Target, the ribosomal silencing factor RsfS from Coxiellaceae: MMSNALVKIIINTMRKHDGLRINNFNTTILSTLADYIIICSAVSERHASTLANKIVWQMKQCGTLCFSVEGNAKSGWILIDFLDIIVHIMLPDVRNFYNLEELWSM

Starting binder, a nanobody: QVQLQESGGGLVQAGGSLRLSCKASGITSPIAISTWYRQAPGKERELVALIVARTLKKTVDSVKGRFTISRDNVQNTVYLEMNNLKPEDTAVYYCNARTFEGRRQYWGQGTQVTVSS

This is the structural model for those sequences.
Amino acid sequence: MMSNALVKIIINTMRKHDGLRINNFNTTILSTLADYIIICSAVSERHASTLANKIVWQMKQCGTLCFSVEGNAKSGWILIDFLDIIVHIMLPDVRNFYNLEELWSM
Amino acid sequence: QVQLQESGGGLVQAGGSLRLSCKASGITSPIAISTWYRQAPGKERELVALIVARTLKKTVDSVKGRFTISRDNVQNTVYLEMNNLKPEDTAVYYCNARTFEGRRQYWGQGTQVTVSS
């Protein structure tokens, strides 16, 4: 399955499970490995965990296993590495503090 | 506590190469983002390169094709490979780390890079 189709599946999963402020970025000129970054906000630690689990499960059904899951719901920042696609799930205050989107836009 | 130590700076002639290292110690939470900045005298500190976890790398346009960022997760060390150095690359280079936990970032002390013509 092509990376852009997998991106759509991830975004649809985020929408289905009430992920907020969903953004994605094409990073093919920035990265040696990843082609896309997808970010959304979760309203709570439990919501972040649910989003992460639903995304990992849905991608597994599409034949794509994650390489790693870093961070955790308690920290307010979960990073799911699908190699070609990196997914960030962040609580709003954590997302605002680190301001990752601004770093990538520079 | 977390400490970052830069090394590898020095004096080099234009066209030369240097490899900067940023070693992290005292890590209690995995590092999510490592960043290199530089600051020339009288100028604002500017982003040079970043790496997210181990997969996403970015360099700014002024150093694209000349500088490469990489990370050794076993050594907890981030590198900046600088090739084809130019006098305008002269600056103090700083590394920065942002961890997943603690809503914290950490700065190194800086290492001087001087490129002579």

At the starting site, the binder's CDR1 and CDR3 meet a patch around target W77 and the helical stretch from D93 to L103, while CDR2 lies against target F67, I37 and W104. Numbering is sequential along each chain, with no antibody scheme. All structures here are computed models, and every binding outcome is a prediction drawn from them.

## Trial 1: CDR1

Problem: Is the binder predicted to attach better after A32E+I33V?

Solution: No, far less well, so the starting binder remains the working design. Binder A32 and I33 both rest on target W77, and I33 also reaches L100 and L103. The variant has no reliable pose. Adding charge and trimming a side chain may both suit this hydrophobic patch poorly.

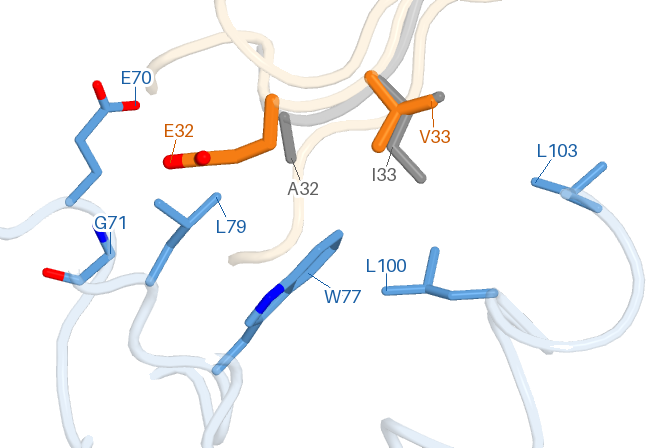
A32E+I33V on the earlier pose, with old side chains gray, new ones orange and target residues, including W77, L100 and L103, blue. Only one of the repeated predictions is pictured each time, with dashes for its possible hydrogen bonds; the text counts only contacts that most of the models share.

## Trial 2: CDR3

Problem: What is the likely effect of T99I+F100Y?

Solution: Likely no real change in binding, and the working design stays. Binder position 99 hydrogen-bonds to target Y98 through its backbone, which isoleucine does equally. The new tyrosine keeps the phenylalanine's packing on target E70, G71, W77 and L79, and adds a hydrogen bond to E70 without evident benefit.

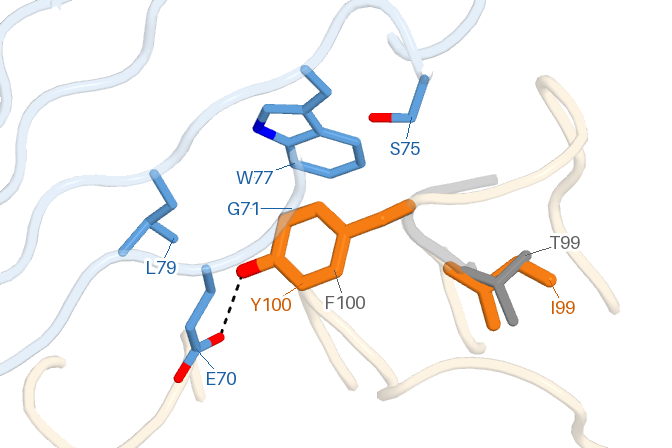
T99I+F100Y beside target E70, G71, W77 and L79.

## Trial 3: CDR3

Problem: Is R98Q+F100Q+R103T worth making?

Solution: Probably not; binding is predicted to fall sharply, and the set is dropped. No dependable pose emerges. The mutations remove an arginine lying on target Y98, the ring against target W77, and the arginine forming a salt bridge with target D93. Any of these losses could be responsible.

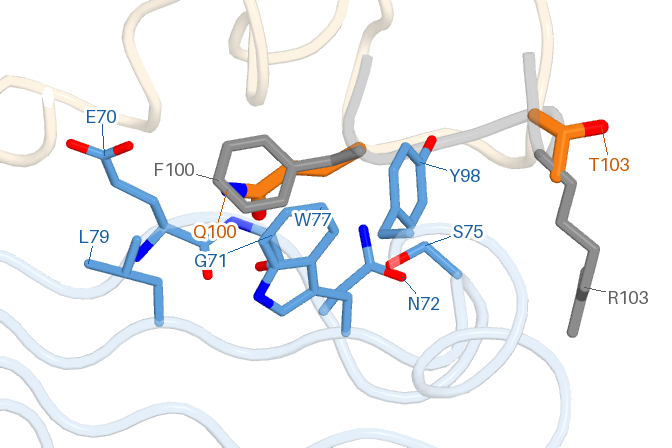
F100Q and R103T near target W77, L79 and Y98.

## Trial 4: CDR2

Problem: Does R54G+L56Y+K58T improve predicted attachment?

Solution: No, it is about as before, so nothing carries forward. Binder position 54 gives up target F67, which binder T55 picks up. Position 58 loses its hydrogen bonds to the target backbone at L103, W104 and M106. The new Y56 bonds to target T27 and extends its packing to D35 and I86, so gains may offset losses.

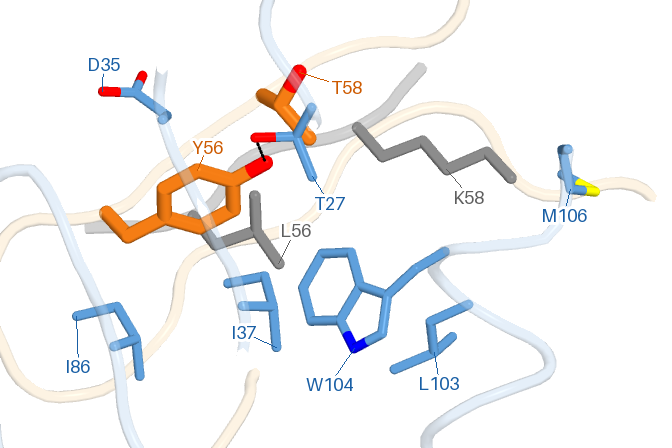
L56Y and K58T with target T27, D35, I37, I86 and W104.

## Trial 5: CDR2

Problem: What is L50G+L56P likely to do?

Solution: Probably little to binding, and the working design is unchanged. Binder L50 only grazes the target, while L56 sits on target I37 and W104. Neither replacement makes steady contact. The pose shifts, bringing binder R54 onto target E70 and loosening contact with M106. Neither leucine seems essential at this stage.

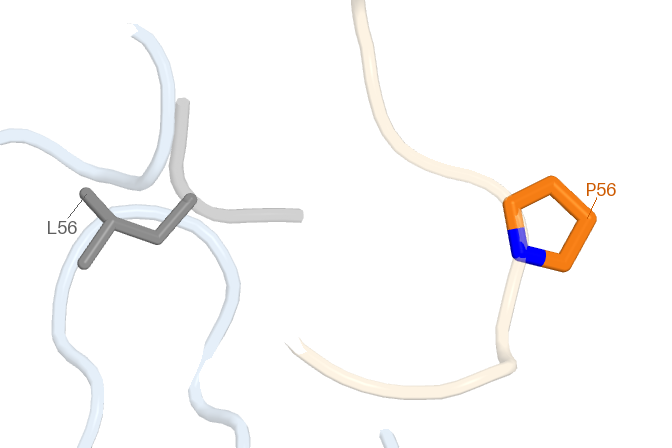
L56P, with no target residue close enough to be drawn.

## Trial 6: CDR2 and CDR3

Problem: Would K57R+T99Y be worthwhile?

Solution: Probably, yes. A gain in binding is predicted, and this becomes the working design. Binder position 57 brushes target L30 before and after, and position 99 keeps its backbone bond to target Y98. Binder T55 newly meets target L83, but these small differences do not clearly explain the gain.

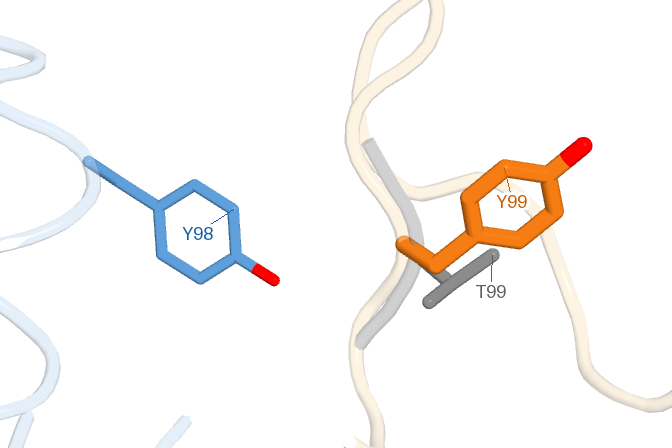
T99Y beside target Y98.

## Trial 7: CDR1 and CDR2

Problem: After A32P+V52I+K58A, is the binder expected to attach better?

Solution: Yes, it is, and all three mutations carry forward. Binder P32 stays on target W77, the larger I52 reaches target I86 as well as W104, and A58 keeps target L30 while releasing S31. Binder T55 trades a hydrogen bond with target D81 for one to the L83 backbone. Fuller packing or a stiffer CDR1 may help, but no mutation is isolated.

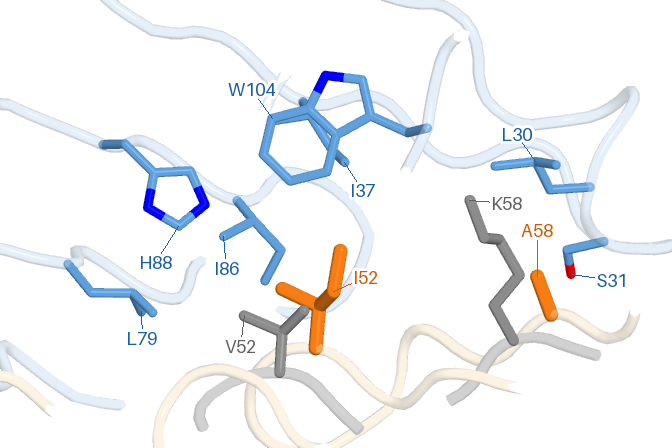
V52I and K58A among target L30, S31, I86 and W104.

## Trial 8: CDR1 and CDR2

Problem: What effect is expected from T35V+A53R?

Solution: Likely a large loss in binding, so both are discarded. Binder position 35 skims target L103 either way. A53 fits against target L79 and I86, whereas arginine reaches to E70 and W77. The pose moves, and binder I33 and R54 lose target L100 and F67, respectively. The long, charged side chain may not fit the alanine's hydrophobic niche.

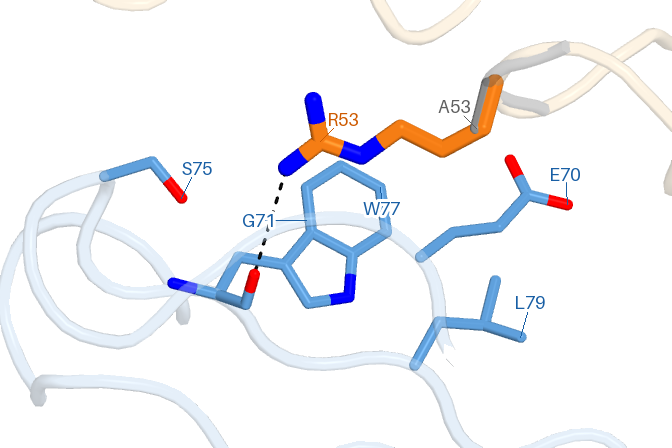
A53R near target E70, W77 and L79.

## Trial 9: CDR3

Problem: Is R103K worth adopting?

Solution: Probably not; a steep fall in binding is predicted, and the arginine stays. Binder R103 forms a salt bridge with target D93, lies on V94 and bonds to Y98 through its backbone. Lysine loses all this and merely grazes target F97. Positive charge alone appears insufficient, perhaps because arginine's longer reach and flat guanidinium group are needed.

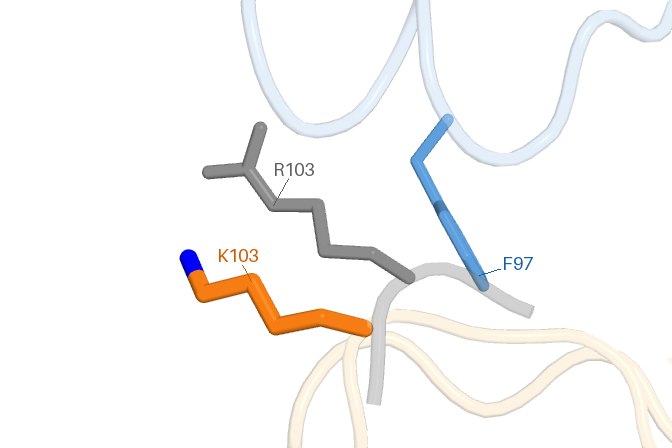
R103K beside target F97.

## Trial 10: CDR2

Problem: Is attachment predicted to be stronger with I52E?

Solution: Yes, much stronger, and this becomes the working design. Glutamate keeps the isoleucine's packing on target I86 and W104 and adds hydrogen bonds to H88 and W104. Both rings carry nitrogens that can donate to a carboxylate, which probably makes a charge welcome in an otherwise hydrophobic spot. Binder R54 and T55 also gain target L83 and A34, respectively.

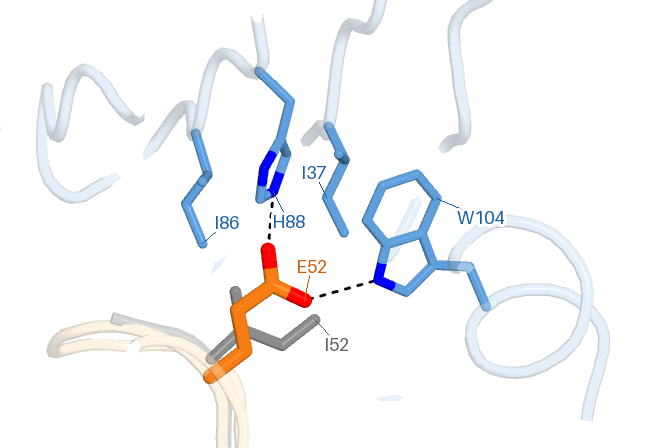
I52E among target I37, I86, H88 and W104.

## Trial 11: CDR3

Problem: What is the likely effect of Y99T?

Solution: Likely no real change in binding, so the tyrosine remains. Restoring threonine preserves the binder's backbone bond to target Y98. The side chain seems to matter little here, which hints that K57R contributed in trial 6, although the surrounding design has since changed.

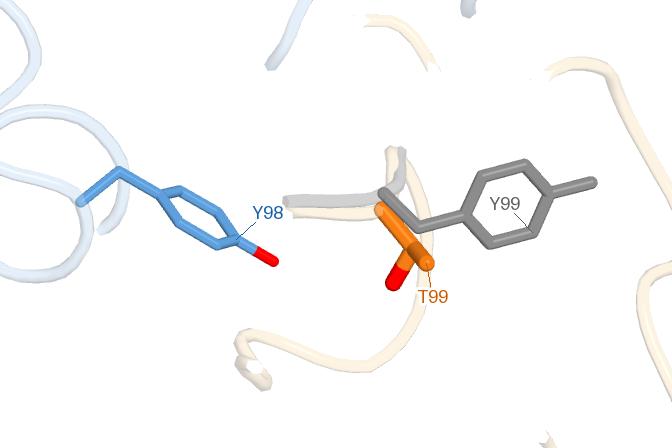
Y99T beside target Y98.

## Trial 12: CDR2

Problem: Would R54L pay off?

Solution: Probably not; predicted binding drops heavily, and R54 is retained. This binder arginine lies across target F67 and L83, with its backbone bonded to D81. With leucine, the model finds no trustworthy pose. Glycine was tolerated in trial 4 alongside other mutations, so the need for arginine may depend on the present loop arrangement.

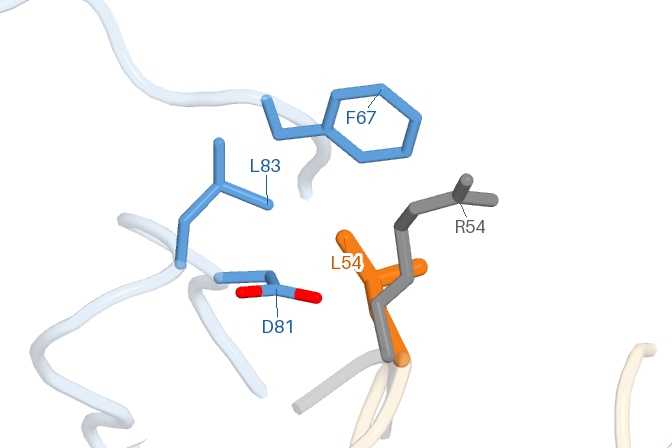
R54L on the earlier pose, near target F67, D81 and L83.

## Trial 13: CDR2 and CDR3

Problem: Should the binder attach better in the model after L50F+R98S?

Solution: No, far less well, and the working design stands. Binder L50 now rests on target L103 and M106. Binder R98 lies against target W77, Y98 and L103 and bonds to the Y98 backbone. The variant's placement is uncertain; phenylalanine may crowd its site, or serine may be too short to replace arginine.

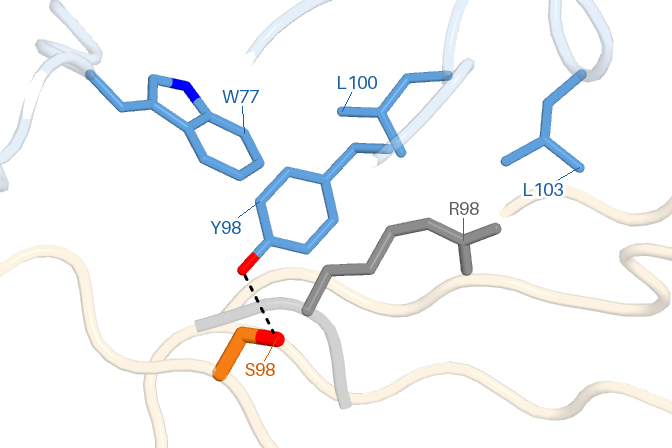
R98S near target W77, Y98, L100 and L103.

## Trial 14: CDR1 and CDR3

Problem: What would I33H+F100L+R104K probably do?

Solution: It would likely cause a large loss in binding, and none of it is kept. Binder H33 holds target L100 but loses W77, which binder P32 also leaves. The leucine retains the phenylalanine's partners and adds a backbone bond to target S75, while K104 keeps the backbone bond to target Y98. Poorer coverage of W77 is a plausible cause.

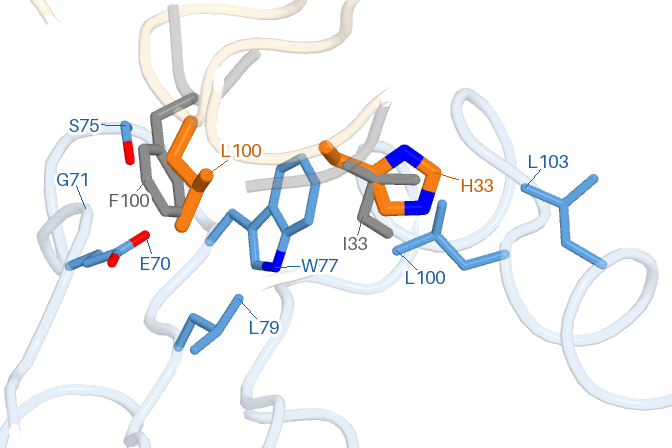
I33H and F100L around target E70, W77, L79 and L100.

## Trial 15: CDR2 and CDR3

Problem: Is E52T+R57T+R103F worth pursuing?

Solution: Probably not; binding is predicted to be much weaker, and the set is rejected. No reliable pose remains. The mutations remove the carboxylate bonded to target H88 and W104 and the charge paired with D93, and alter a residue whose backbone bonds to S31. Trials 9 and 10 make binder positions 103 and 52 the leading suspects.

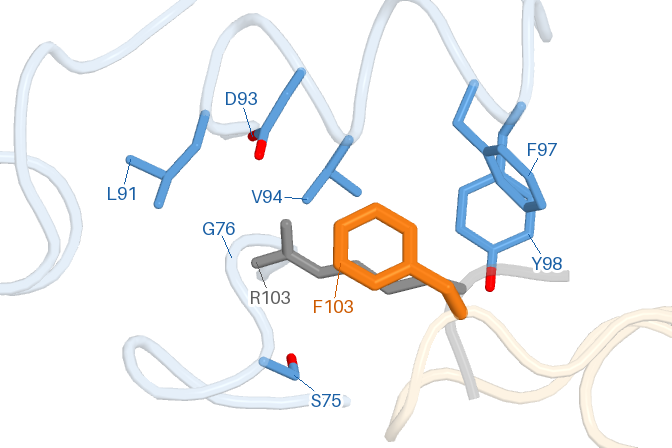
R103F near target D93, V94, F97 and Y98.

## Trial 16: CDR1 and CDR2

Problem: Does I33F+L50A+A53V give better modelled attachment?

Solution: No, it is far worse, and the working design holds. Binder F33 trades target W77 for L103, A50 loses target M106, and V53 leaves target I86 to graze E70. Binder P32 also slips off W77, and E52 loses its bond to target W104. The changed side-chain sizes seem to disturb both patches.

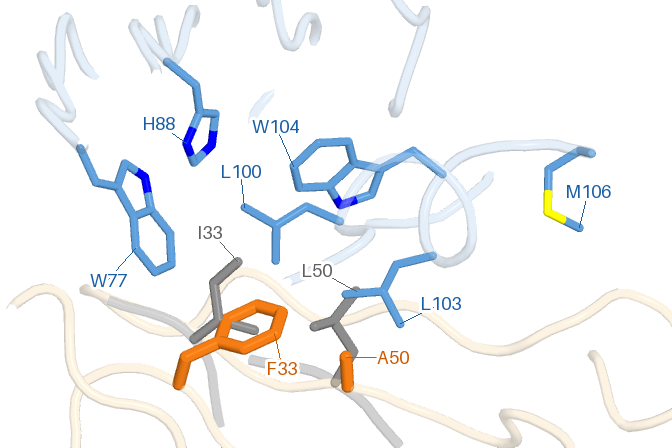
I33F and L50A with target W77, L100, L103 and M106.

## Trial 17: CDR2 and CDR3

Problem: What is the likely effect of L56S+R57T+Y99V?

Solution: Likely a loss in binding, so these are not carried forward. Binder S56 swaps packing on target T27 and A34 for a hydrogen bond to S31, T57 adds bonds to target T32, and V99 keeps the backbone bond to target Y98. Binder R54, however, loses target D81 and L83. The new polar contacts apparently fail to repay those lost.

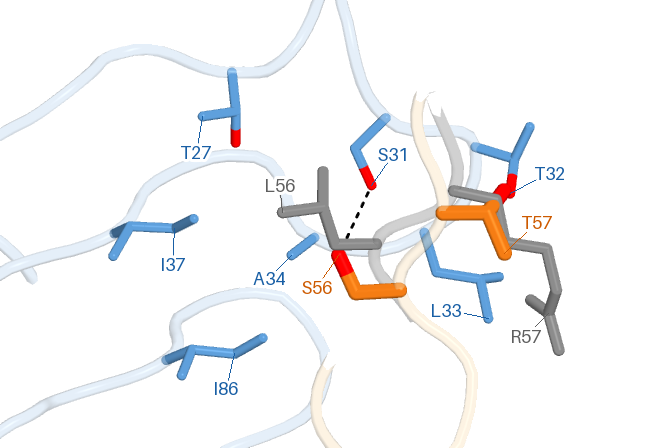
L56S and R57T along target T27, S31, T32 and A34.

## What the target wants

The best design comes from trial 10. It differs from the start by A32P+V52E+K57R+K58A+T99Y and is predicted to bind far better, with a confidently modelled interface.

Final sequence: QVQLQESGGGLVQAGGSLRLSCKASGITSPIPISTWYRQAPGKERELVALIEARTLRATVDSVKGRFTISRDNVQNTVYLEMNNLKPEDTAVYYCNARYFEGRRQYWGQGTQVTVSS

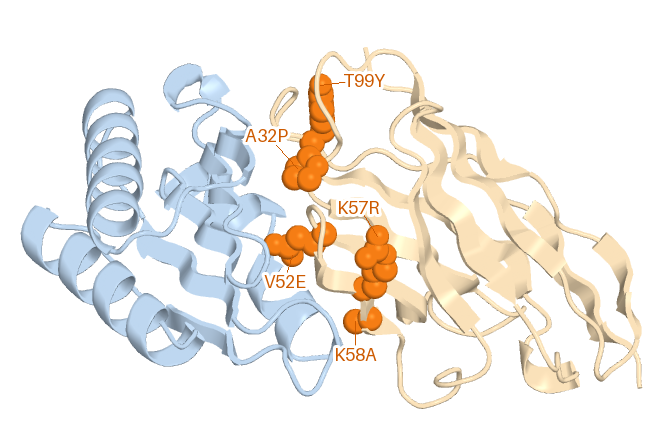
The final complex, with the target pale blue, the binder pale orange and side chains differing from the start as orange spheres.

The predictions most clearly favor glutamate at binder position 52, bonding to target H88 and W104, and arginine at 103, pairing with target D93. In the final arrangement they also favor arginine at 54, across target F67 and L83.

Evidence from combined mutations supports covering target W77 with binder P32, I33, R98 and an aromatic residue at 100. It also favors a small residue at binder position 53 against target I86, and leucines at 50 and 56 once they are packed in place. Position 99 binds through its backbone and appears tolerant of different side chains.

The predictions argue against lysine at binder position 103, leucine at 54 and, less certainly, bulk at 53 or mutations that pull CDR1 off target W77. Extra hydrogen bonds appear most useful when they satisfy target groups while preserving the packing around them.